The target is a solute-binding protein family 3/N-terminal domain-containing protein from Vibrio.

Target sequence: MFGYFKRLLILTSLILSCFIPPSYANTVNLSAMEWPPFYGKDLPENGFLAAITREAFQRSGYTLELTFMPWKRALSSAQNGLVDGILGLYFAQEREKTLSYSFSIYSSEQVFIKKRNPLNKTDSFDDNKNLLIAVQIGTLQADDAQIEGLNLYPANSNLVSLSMLVKERVDLALMAREYFRFMQNSGLEPSNSSEHIEILDPPFRTYEVYNAFSRKLSRSDELTQAFNQGLSSMKEDGTYNAILARLGVSNLPNEN

Starting minibinder: MEEKTFSDYSEEEQKKIINLAKVMPAVISELASFPPEERIEAVKALLELLKDQSPAYQYLLKNDKSFKESVNKLKKENGIEVN

This is the structural model for those sequences.
């Protein structure tokens, strides 16, 4: 009698476990552009923002899927609810109507870059308003630089901006510190010190990088909360910094 | 023209060779993300930057078949002469 009851309880408990739905990996589909080393299809772990985002969502039971596409399509797809959101963007107030922004993932500096040549001494950073500055068109930093009255050469890409700088067709280039370091580490630096390319201080501006989720979809608040909880947990247990270190990203500590 | 082996390069040059080979797929993926007309301009900019005397680039073109094939494919897809 007693042993039969224990076996029934054990069997009932096993049956109940079978009726408790397994923790389904919910798929989160984010659009992304190619922006090394932040994110990219062929980067290790898809880049450090993608690695952070994947871990944050995994902690909340989601599986991240990324669809890489041109910037305008990545943004419009998220705004129109064709994907759940967009991986890694700067804040723009007009976008908040269509997108629910996460906590900041990372603080990125937009920096001036100069080709240093000892034979062609350049003026101090304080003369930047008179200097011609290559910047990628259609970017927030290009708009902000225009508002501040800087003399801009519009380039279609950061690579064109960098090429213009190296060929001395512009005096400076403006781009993310991380992008320049990635390109510099890829062997784009001149072979001798007299043509050294260097980052100027102070940075033009610091931009916070976010994920954002489509307000067209009913799950946008759920995804925003799930990501934010995962991100906070990663910062508390050191996984955030471990990802940055393993992917070779040198940045300021996160003080959140 | 004398052929250098990898060990004939300085430690700094050796690091650049390794890094360029490692990151080239991601750079190509960035280029592939542009509309065709912008992509051609960006590819030319990349090749000019690499031609601006990257010993790492010259070494990899000569000694890394996969790297050379990737560069030639990039040129062919964008209407640039393959050597």
């Amino acid at each position: 009698m007693f042993g039969y009851f224990k076996r029934l309880l054990i069997l009932t408990s096993l049956i109940l476990s079978c009726f408790i739905p397994p923790s389904y990996a919910n798929t989160v589909n984010l659009s992304a552009m190619e922006w090394p080393p932040f994110y990219g299809k062929d980067l290790p772990e898809n880049g450090f923002l993608a690695a952070i985002t994947r871990e944050a969502f995994q902690r909340s039971g989601y599986t991240l899927e990324l669809t890489f596409m041109p910037w305008k399509r990545a943004l419009s797809s998220a705004q129109n609810g064709l994907v759940d959101g967009i991986l890694g963007l700067y804040f723009a107030q007009e976008r908040e109507k269509t997108l629910s922004y996460s906590f900041s993932i990372y603080s990125s500096e937009q920096v001036f870059i100069k080709k240093r040549n000892p034979l062609n001494k350049t003026d101090s950073f304080d003369d930047n308003k008179n200097l011609l500055i290559a910047v990628q068109i259609g970017t927030l930093q290009a708009d902000d630089a225009q508002i501040e009255g800087l003399n801009l050469y519009p380039a279609n890409s950061n690579l064109v901006s960098l090429s213009m700088l190296v060929k001395e067709r512009v005096d400076l280039a403006l781009m993310a510190r991380e992008y320049f370091r990635f390109m510099q580490n890829s062997g784009l630096e001149p072979s001798n010190s007299s043509e050294h390319i260097e980052i100027l201080d102070p940075p033009f501006r610091t931009y916070e990088v976010y994920n954002a989720f489509s307000r067209k979809l009913s799950r946008s608040d759920e995804l925003t909360q799930a990501f934010n909880q995962g991100l906070s947990s990663m910062k508390e247990d050191g996984t955030y910094n471990a990802i940055l270190a393993r992917l070779g990203v040198s940045n300021l500590p996160n003080e959140n | 023209m004398e052929e250098k082996t990898f060990s004939d390069y300085s430690e700094e040059e050796q690091k650049k060779i390794i890094n360029l080979a490692k990151v080239m797929p991601a750079v190509i993926s960035e280029l592939a993300s542009f509309p065709p007309e912008e992509r051609i301009e960006a590819v030319k900019a990349l090749l000019e930057l690499l031609k601006d005397q990257s010993p790492a680039y010259q070494y990899l073109l000569k000694n890394d078949k996969s790297f050379k094939e990737s560069v030639n494919k990039l040129k062919k897809e964008n209407g640039i002469e393959v050597n």

Nothing here is measured in a lab: every structure and every outcome is a computed prediction.

## Step 1: V27→I

The V27→I variant is predicted to perform better against the target than the starting design. V27, in the binder's first helix, rests against the target's F182. Isoleucine keeps that contact and also reaches M183, so its extra carbon probably fills out a hydrophobic patch. The substitution is carried forward.

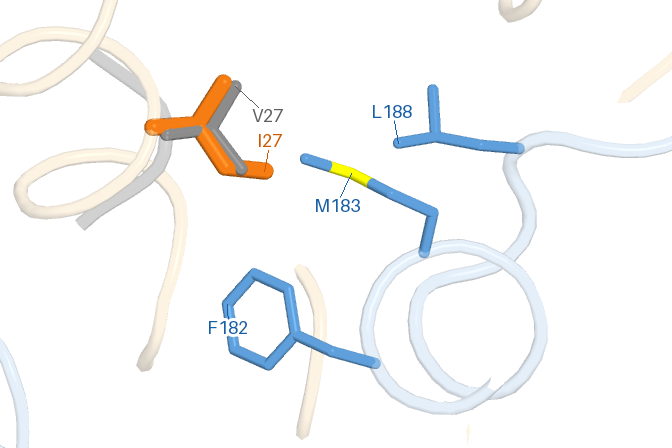
V27→I beside the target's F182, M183 and L188, with the old side chain in gray, the new one in orange and target residues in blue. Throughout, dashed lines are the polar contacts of just the one model drawn; only those that persist from model to model count as bonds in the text.

## Step 2: V23→I

With V23→I, the binder performs worse in the prediction than the best design so far. One helical turn before I27, V23 also touches the target's F182. Isoleucine adds a contact with the target's S186, but a larger greasy group may be a poor neighbor for that small polar residue. Valine stays.

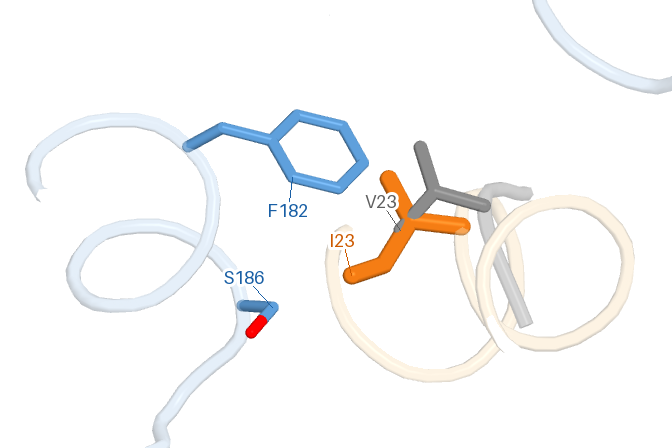
V23→I with the target's F182 and S186.

## Step 3: F34→M and E41→T

Once F34→M and E41→T are in the sequence, predicted affinity is lower. In the loop after the binder's first helix, methionine touches the target's S157 just as phenylalanine does. In the second helix, threonine keeps E41's contact with the target's V160 but loses its hydrogen bond to N156. That bond is a plausible cost, though either substitution could be responsible. Neither is kept.

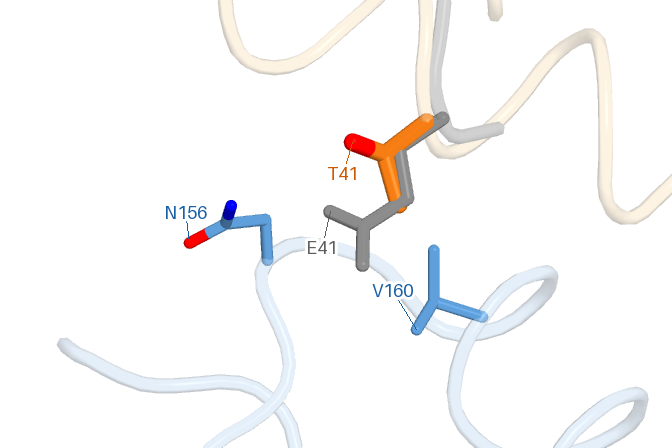
E41→T with the target's N156 and V160.

## Step 4: A26→I and L31→E

With A26→I and L31→E, predicted affinity sinks below that of the best design so far. Both sit in the first helix. A26 touches the target's D42 and L43, and isoleucine extends this to P36 and F182. Glutamate at 31 still meets the target's L159, but puts a charge against a hydrophobic side chain, and the binder's A45 loses its own contact with L159. Crowding at 26 or the mismatch at 31 could explain the result, and both are discarded.

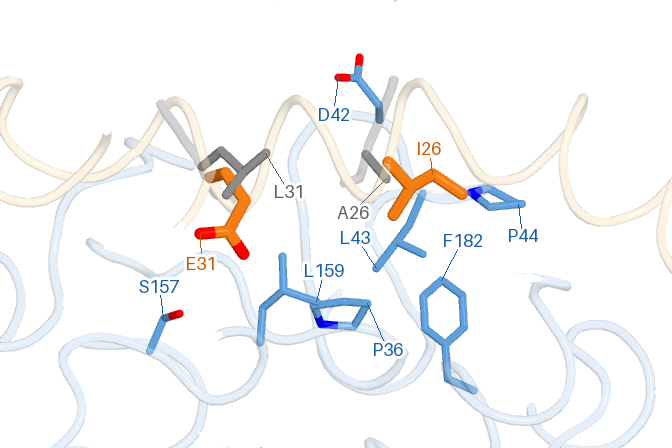
A26→I and L31→E among target residues including P36, D42, L43, L159 and F182.

## Step 5: E48→D

E48→D appears to leave modeled binding essentially unaffected. E48, in the second helix, hydrogen-bonds to the target's S163 and forms a salt bridge with K167. The shorter aspartate gives up the hydrogen bond but holds the salt bridge, which suggests that the charge pairing matters more. With nothing gained, glutamate remains.

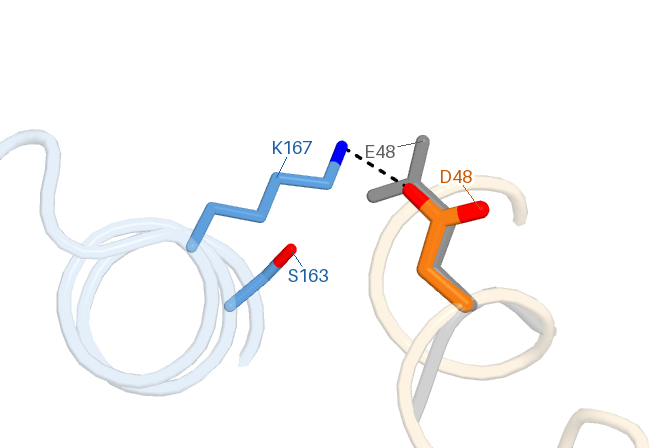
E48→D with the target's S163 and K167.

## Step 6: A26→M and E30→N

The variant with A26→M and E30→N is dropped, as it is predicted to bind worse. Methionine at 26 adds the target's P44 to the contacts with D42 and L43. E30, a turn along the helix, lies against the target's E34, P36 and Y179 and hydrogen-bonds to Y179, whereas the shorter asparagine reaches only E34. Losing that anchor is a likely cause, but the larger residue at 26 may contribute too.

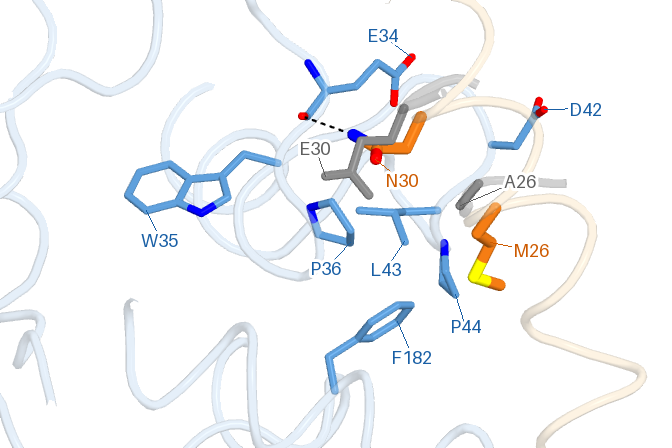
E30→N and A26→M among target residues including E34, P36, D42, L43 and P44.

## Step 7: P25→K

The P25→K variant is predicted to perform far worse than the best design so far. P25, in the first helix, only grazes the target's D42. Lysine might seem a natural partner for that acid, but the variant has no reliable bound structure. So light a contact does not explain the loss, and proline may instead be shaping the helix. It stays.

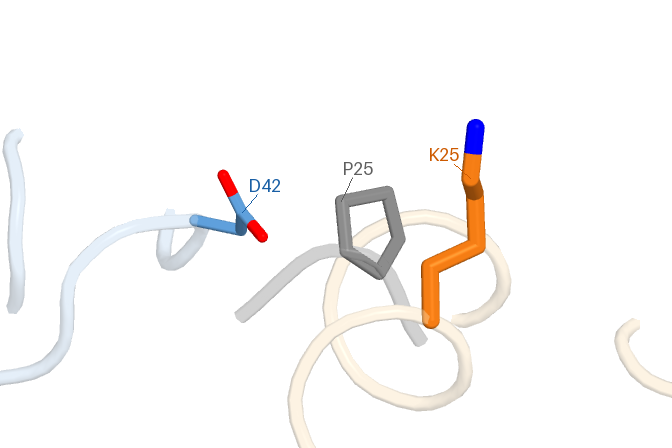
P25→K with the target's D42.

## Step 8: S29→Y and L31→W

With S29→Y and L31→W, the binder performs far worse in the prediction. In the first helix, S29 hydrogen-bonds to the target's D42 and L31 rests on L159. With two large aromatic side chains in their place, the binder cannot be placed on the target with confidence. One or both may be too bulky, and the pair is set aside.

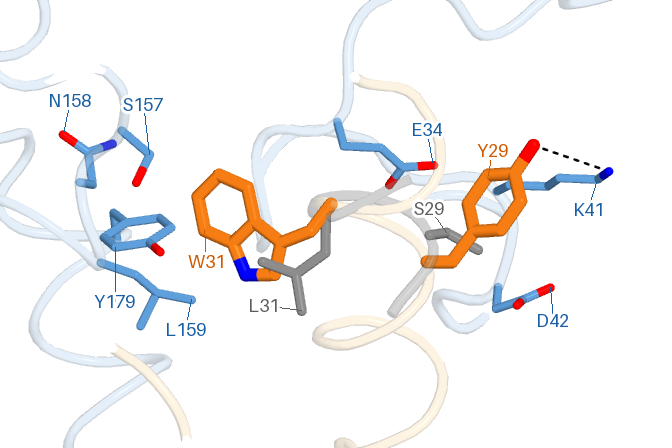
S29→Y and L31→W among target residues including K41, D42, L159 and Y179.

## Step 9: S29→A and E38→S

Once S29→A and E38→S are in place, predicted affinity is higher. Alanine at 29 trades the hydrogen bond to the target's D42 for a contact with K41. Serine at 38, in the second helix, touches the target's N156 as glutamate does. Alanine is compact and favors helices, which may outweigh the lost bond, but this step alone cannot divide the credit. Both substitutions are carried forward.

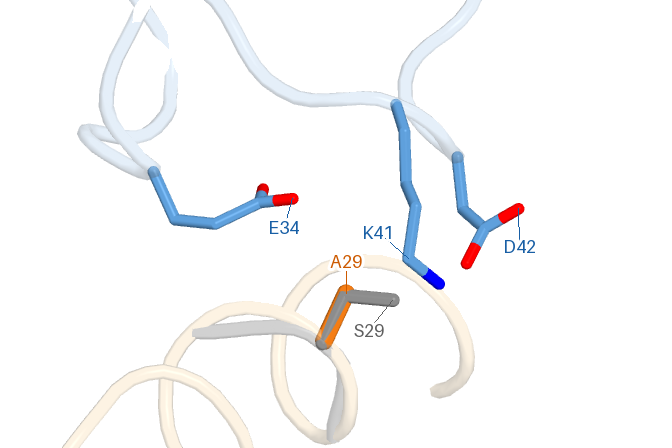
S29→A with the target's E34, K41 and D42.

## Step 10: K16→D and S54→Y

With K16→D and S54→Y, predicted affinity falls below that of the best design so far. K16, in the first helix, forms a salt bridge with the target's E189, which aspartate exchanges for hydrogen bonds to S191. S54, in the loop after the second helix, hydrogen-bonds to the backbone of the target's G187. Tyrosine keeps that bond, adds one to the E189 backbone and spreads along G187 to P190.

Elsewhere, the binder's E30 loses touch with the target's E34, and its L46 with L159. The reversed charge or a shift to accommodate the ring could be the cost. Neither substitution is kept.

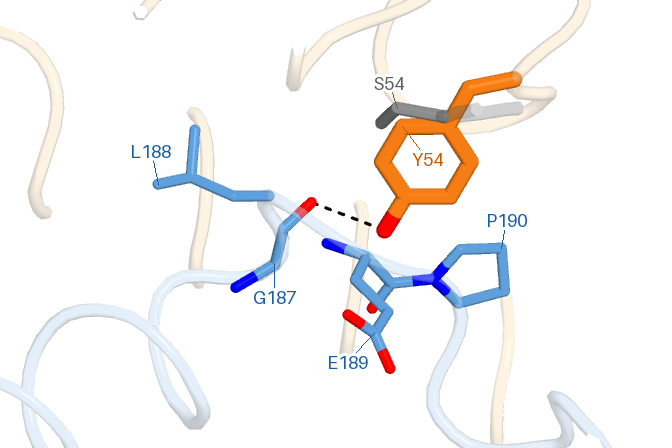
S54→Y with the target's G187, L188, E189 and P190, the old binder laid onto the new pose.

## Step 11: V23→S

V23→S appears to enhance modeled binding. Like valine, serine touches the target's F182, and it also donates or accepts a hydrogen bond with S186. Together with the isoleucine result in step 2, this suggests that the position suits a small polar side chain better than a larger hydrophobic one. S23 is carried forward.

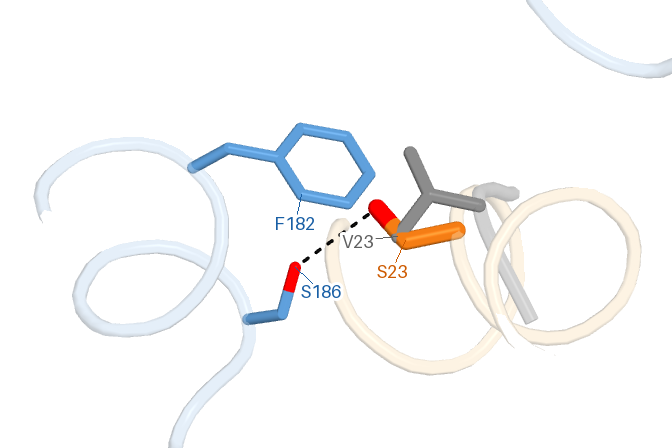
V23→S with the target's F182 and S186.

## Step 12: S38→E

The S38→E variant brings no predicted gain or loss. It restores the original glutamate, and either residue touches the target's N156. Since this position seems indifferent to the swap, S29→A probably accounts for the improvement in step 9. Serine stays.

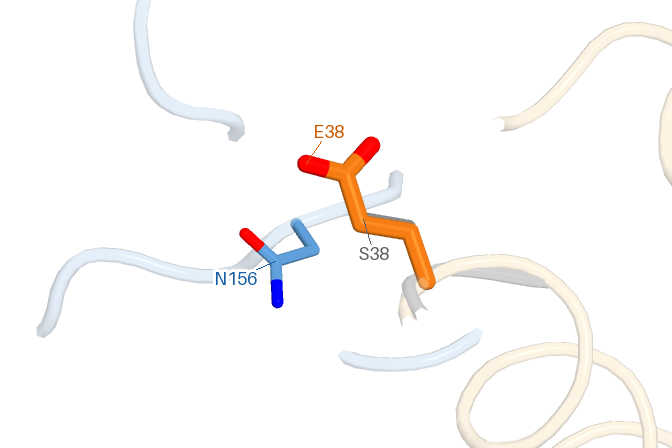
S38→E with the target's N156.

## Step 13: E48→D

Tried on the updated binder, E48→D is predicted to perform on par with the best design so far. As in step 5, aspartate loses the hydrogen bond to the target's S163 and preserves the salt bridge to K167. Either acid seems to serve, and glutamate is retained.

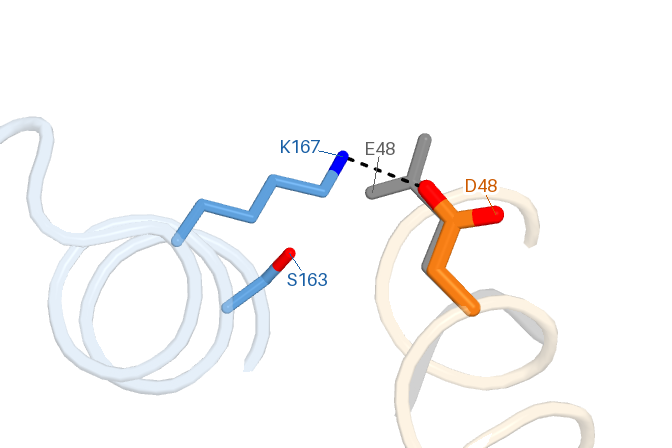
E48→D with the target's S163 and K167.

## Step 14: S7→D

The S7→D variant performs about as well in the prediction as the best design so far. Position 7 lies in a loop near the binder's N-terminus, where neither residue makes steady contact with the target. The new charge has no evident partner there and is not adopted.

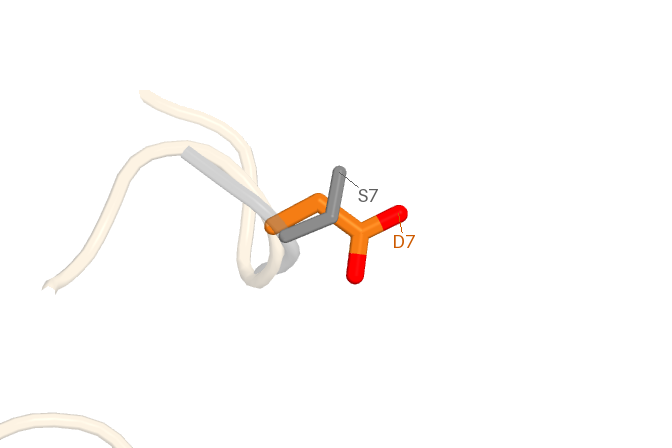
S7→D, with no target residue close enough to draw.

## Step 15: Q53→D

Once Q53→D is in the sequence, predicted affinity is about the same. Q53, at the end of the second helix, touches the target's P190, while aspartate makes no steady contact. The binder's S23 also loses its hydrogen bond to the target's S186, as the binder's L20 gains a backbone bond to that residue. These contacts may be interchangeable, so the S23 bond need not be the whole explanation for step 11. Glutamine stays.

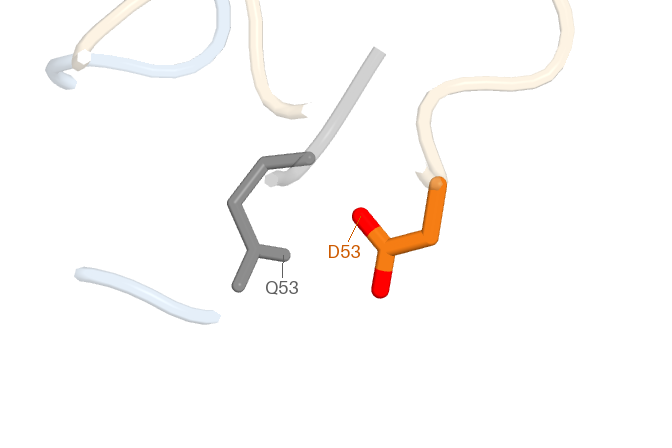
Q53→D, with the old binder laid onto the new pose and no target residue close enough to draw.

## Step 16: E48→L

With E48→L, predicted affinity sinks far below that of the best design so far. No trustworthy bound structure emerges. Leucine can make neither glutamate's hydrogen bond to the target's S163 nor its salt bridge to K167. Because aspartate is tolerated without the hydrogen bond, the missing negative charge is the likelier cause. E48 remains.

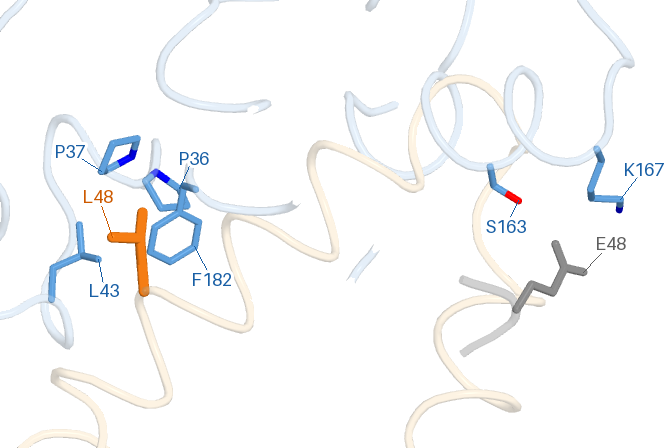
E48→L, with the variant laid onto the earlier design's pose and target residues including S163 and K167 drawn.

## Step 17: K51→G

K51→G appears to leave modeled binding largely unchanged. Neither residue at this position in the second helix has a steady target contact. The binder's nearby Q53 lets go of the target's P190, which again looks dispensable. The substitution is not kept.

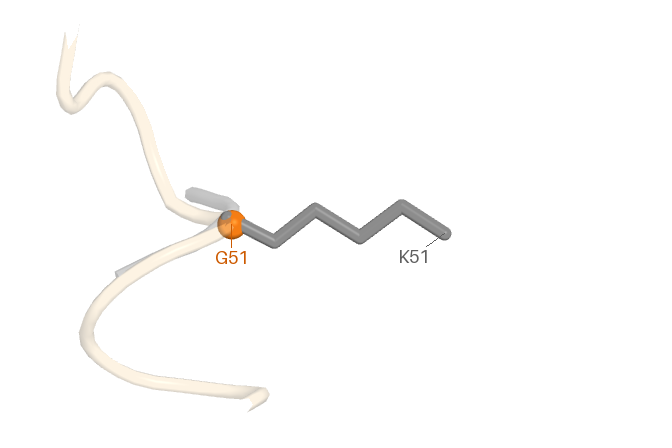
K51→G, with no target residue close enough to draw.

## The final design and what the target wants

The best design overall comes from step 11 and carries V23→S, V27→I, S29→A and E38→S. It is predicted to bind far better than the starting design, with a confidently modeled interface.

Final sequence: MEEKTFSDYSEEEQKKIINLAKSMPAIIAELASFPPESRIEAVKALLELLKDQSPAYQYLLKNDKSFKESVNKLKKENGIEVN

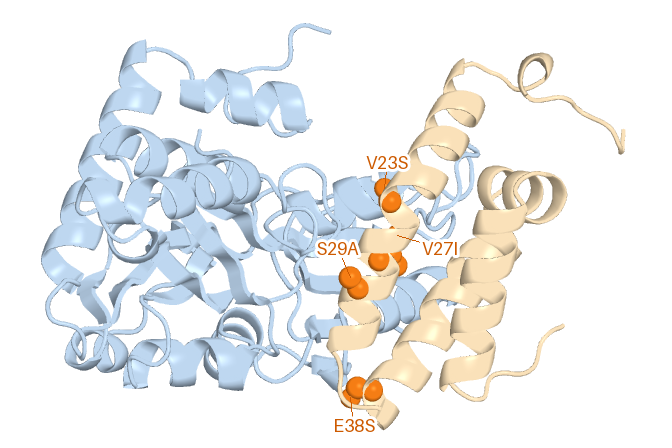
The final complex, with the target in pale blue, the binder in pale orange and the side chains that differ from the start as orange spheres.

The predictions favor a first helix with closely fitted side chains: isoleucine at 27 against the target's F182 and M183, a small polar serine at 23 beside S186, and probably alanine at 29 beside K41. They also favor keeping proline at 25. The binder's A26, E30 and L31 look worth preserving, with E30 bonded to the target's Y179, though they are only ever changed in pairs of substitutions.

On the second helix, the clearest preference is an acid at 48, either glutamate or aspartate, facing the target's K167. The binder's A45, L46, L49 and L50 cover a hydrophobic surface formed by the target's L159, V160, L162, V166 and L188, though none is tested by substitution. The binder's E41 and S54 add hydrogen bonds to the target's N156 and G187. Binder positions 7, 38, 51 and 53 tolerate the changes tried.

The predictions argue against isoleucine at 23, lysine at 25 and leucine at 48 and, less certainly, against bulky residues at 26, 29, 31 and 54 or a charge at 31. Several variants touch more of the target yet are predicted to bind worse, so matching each side chain's size and polarity to its site seems to matter more than adding contacts.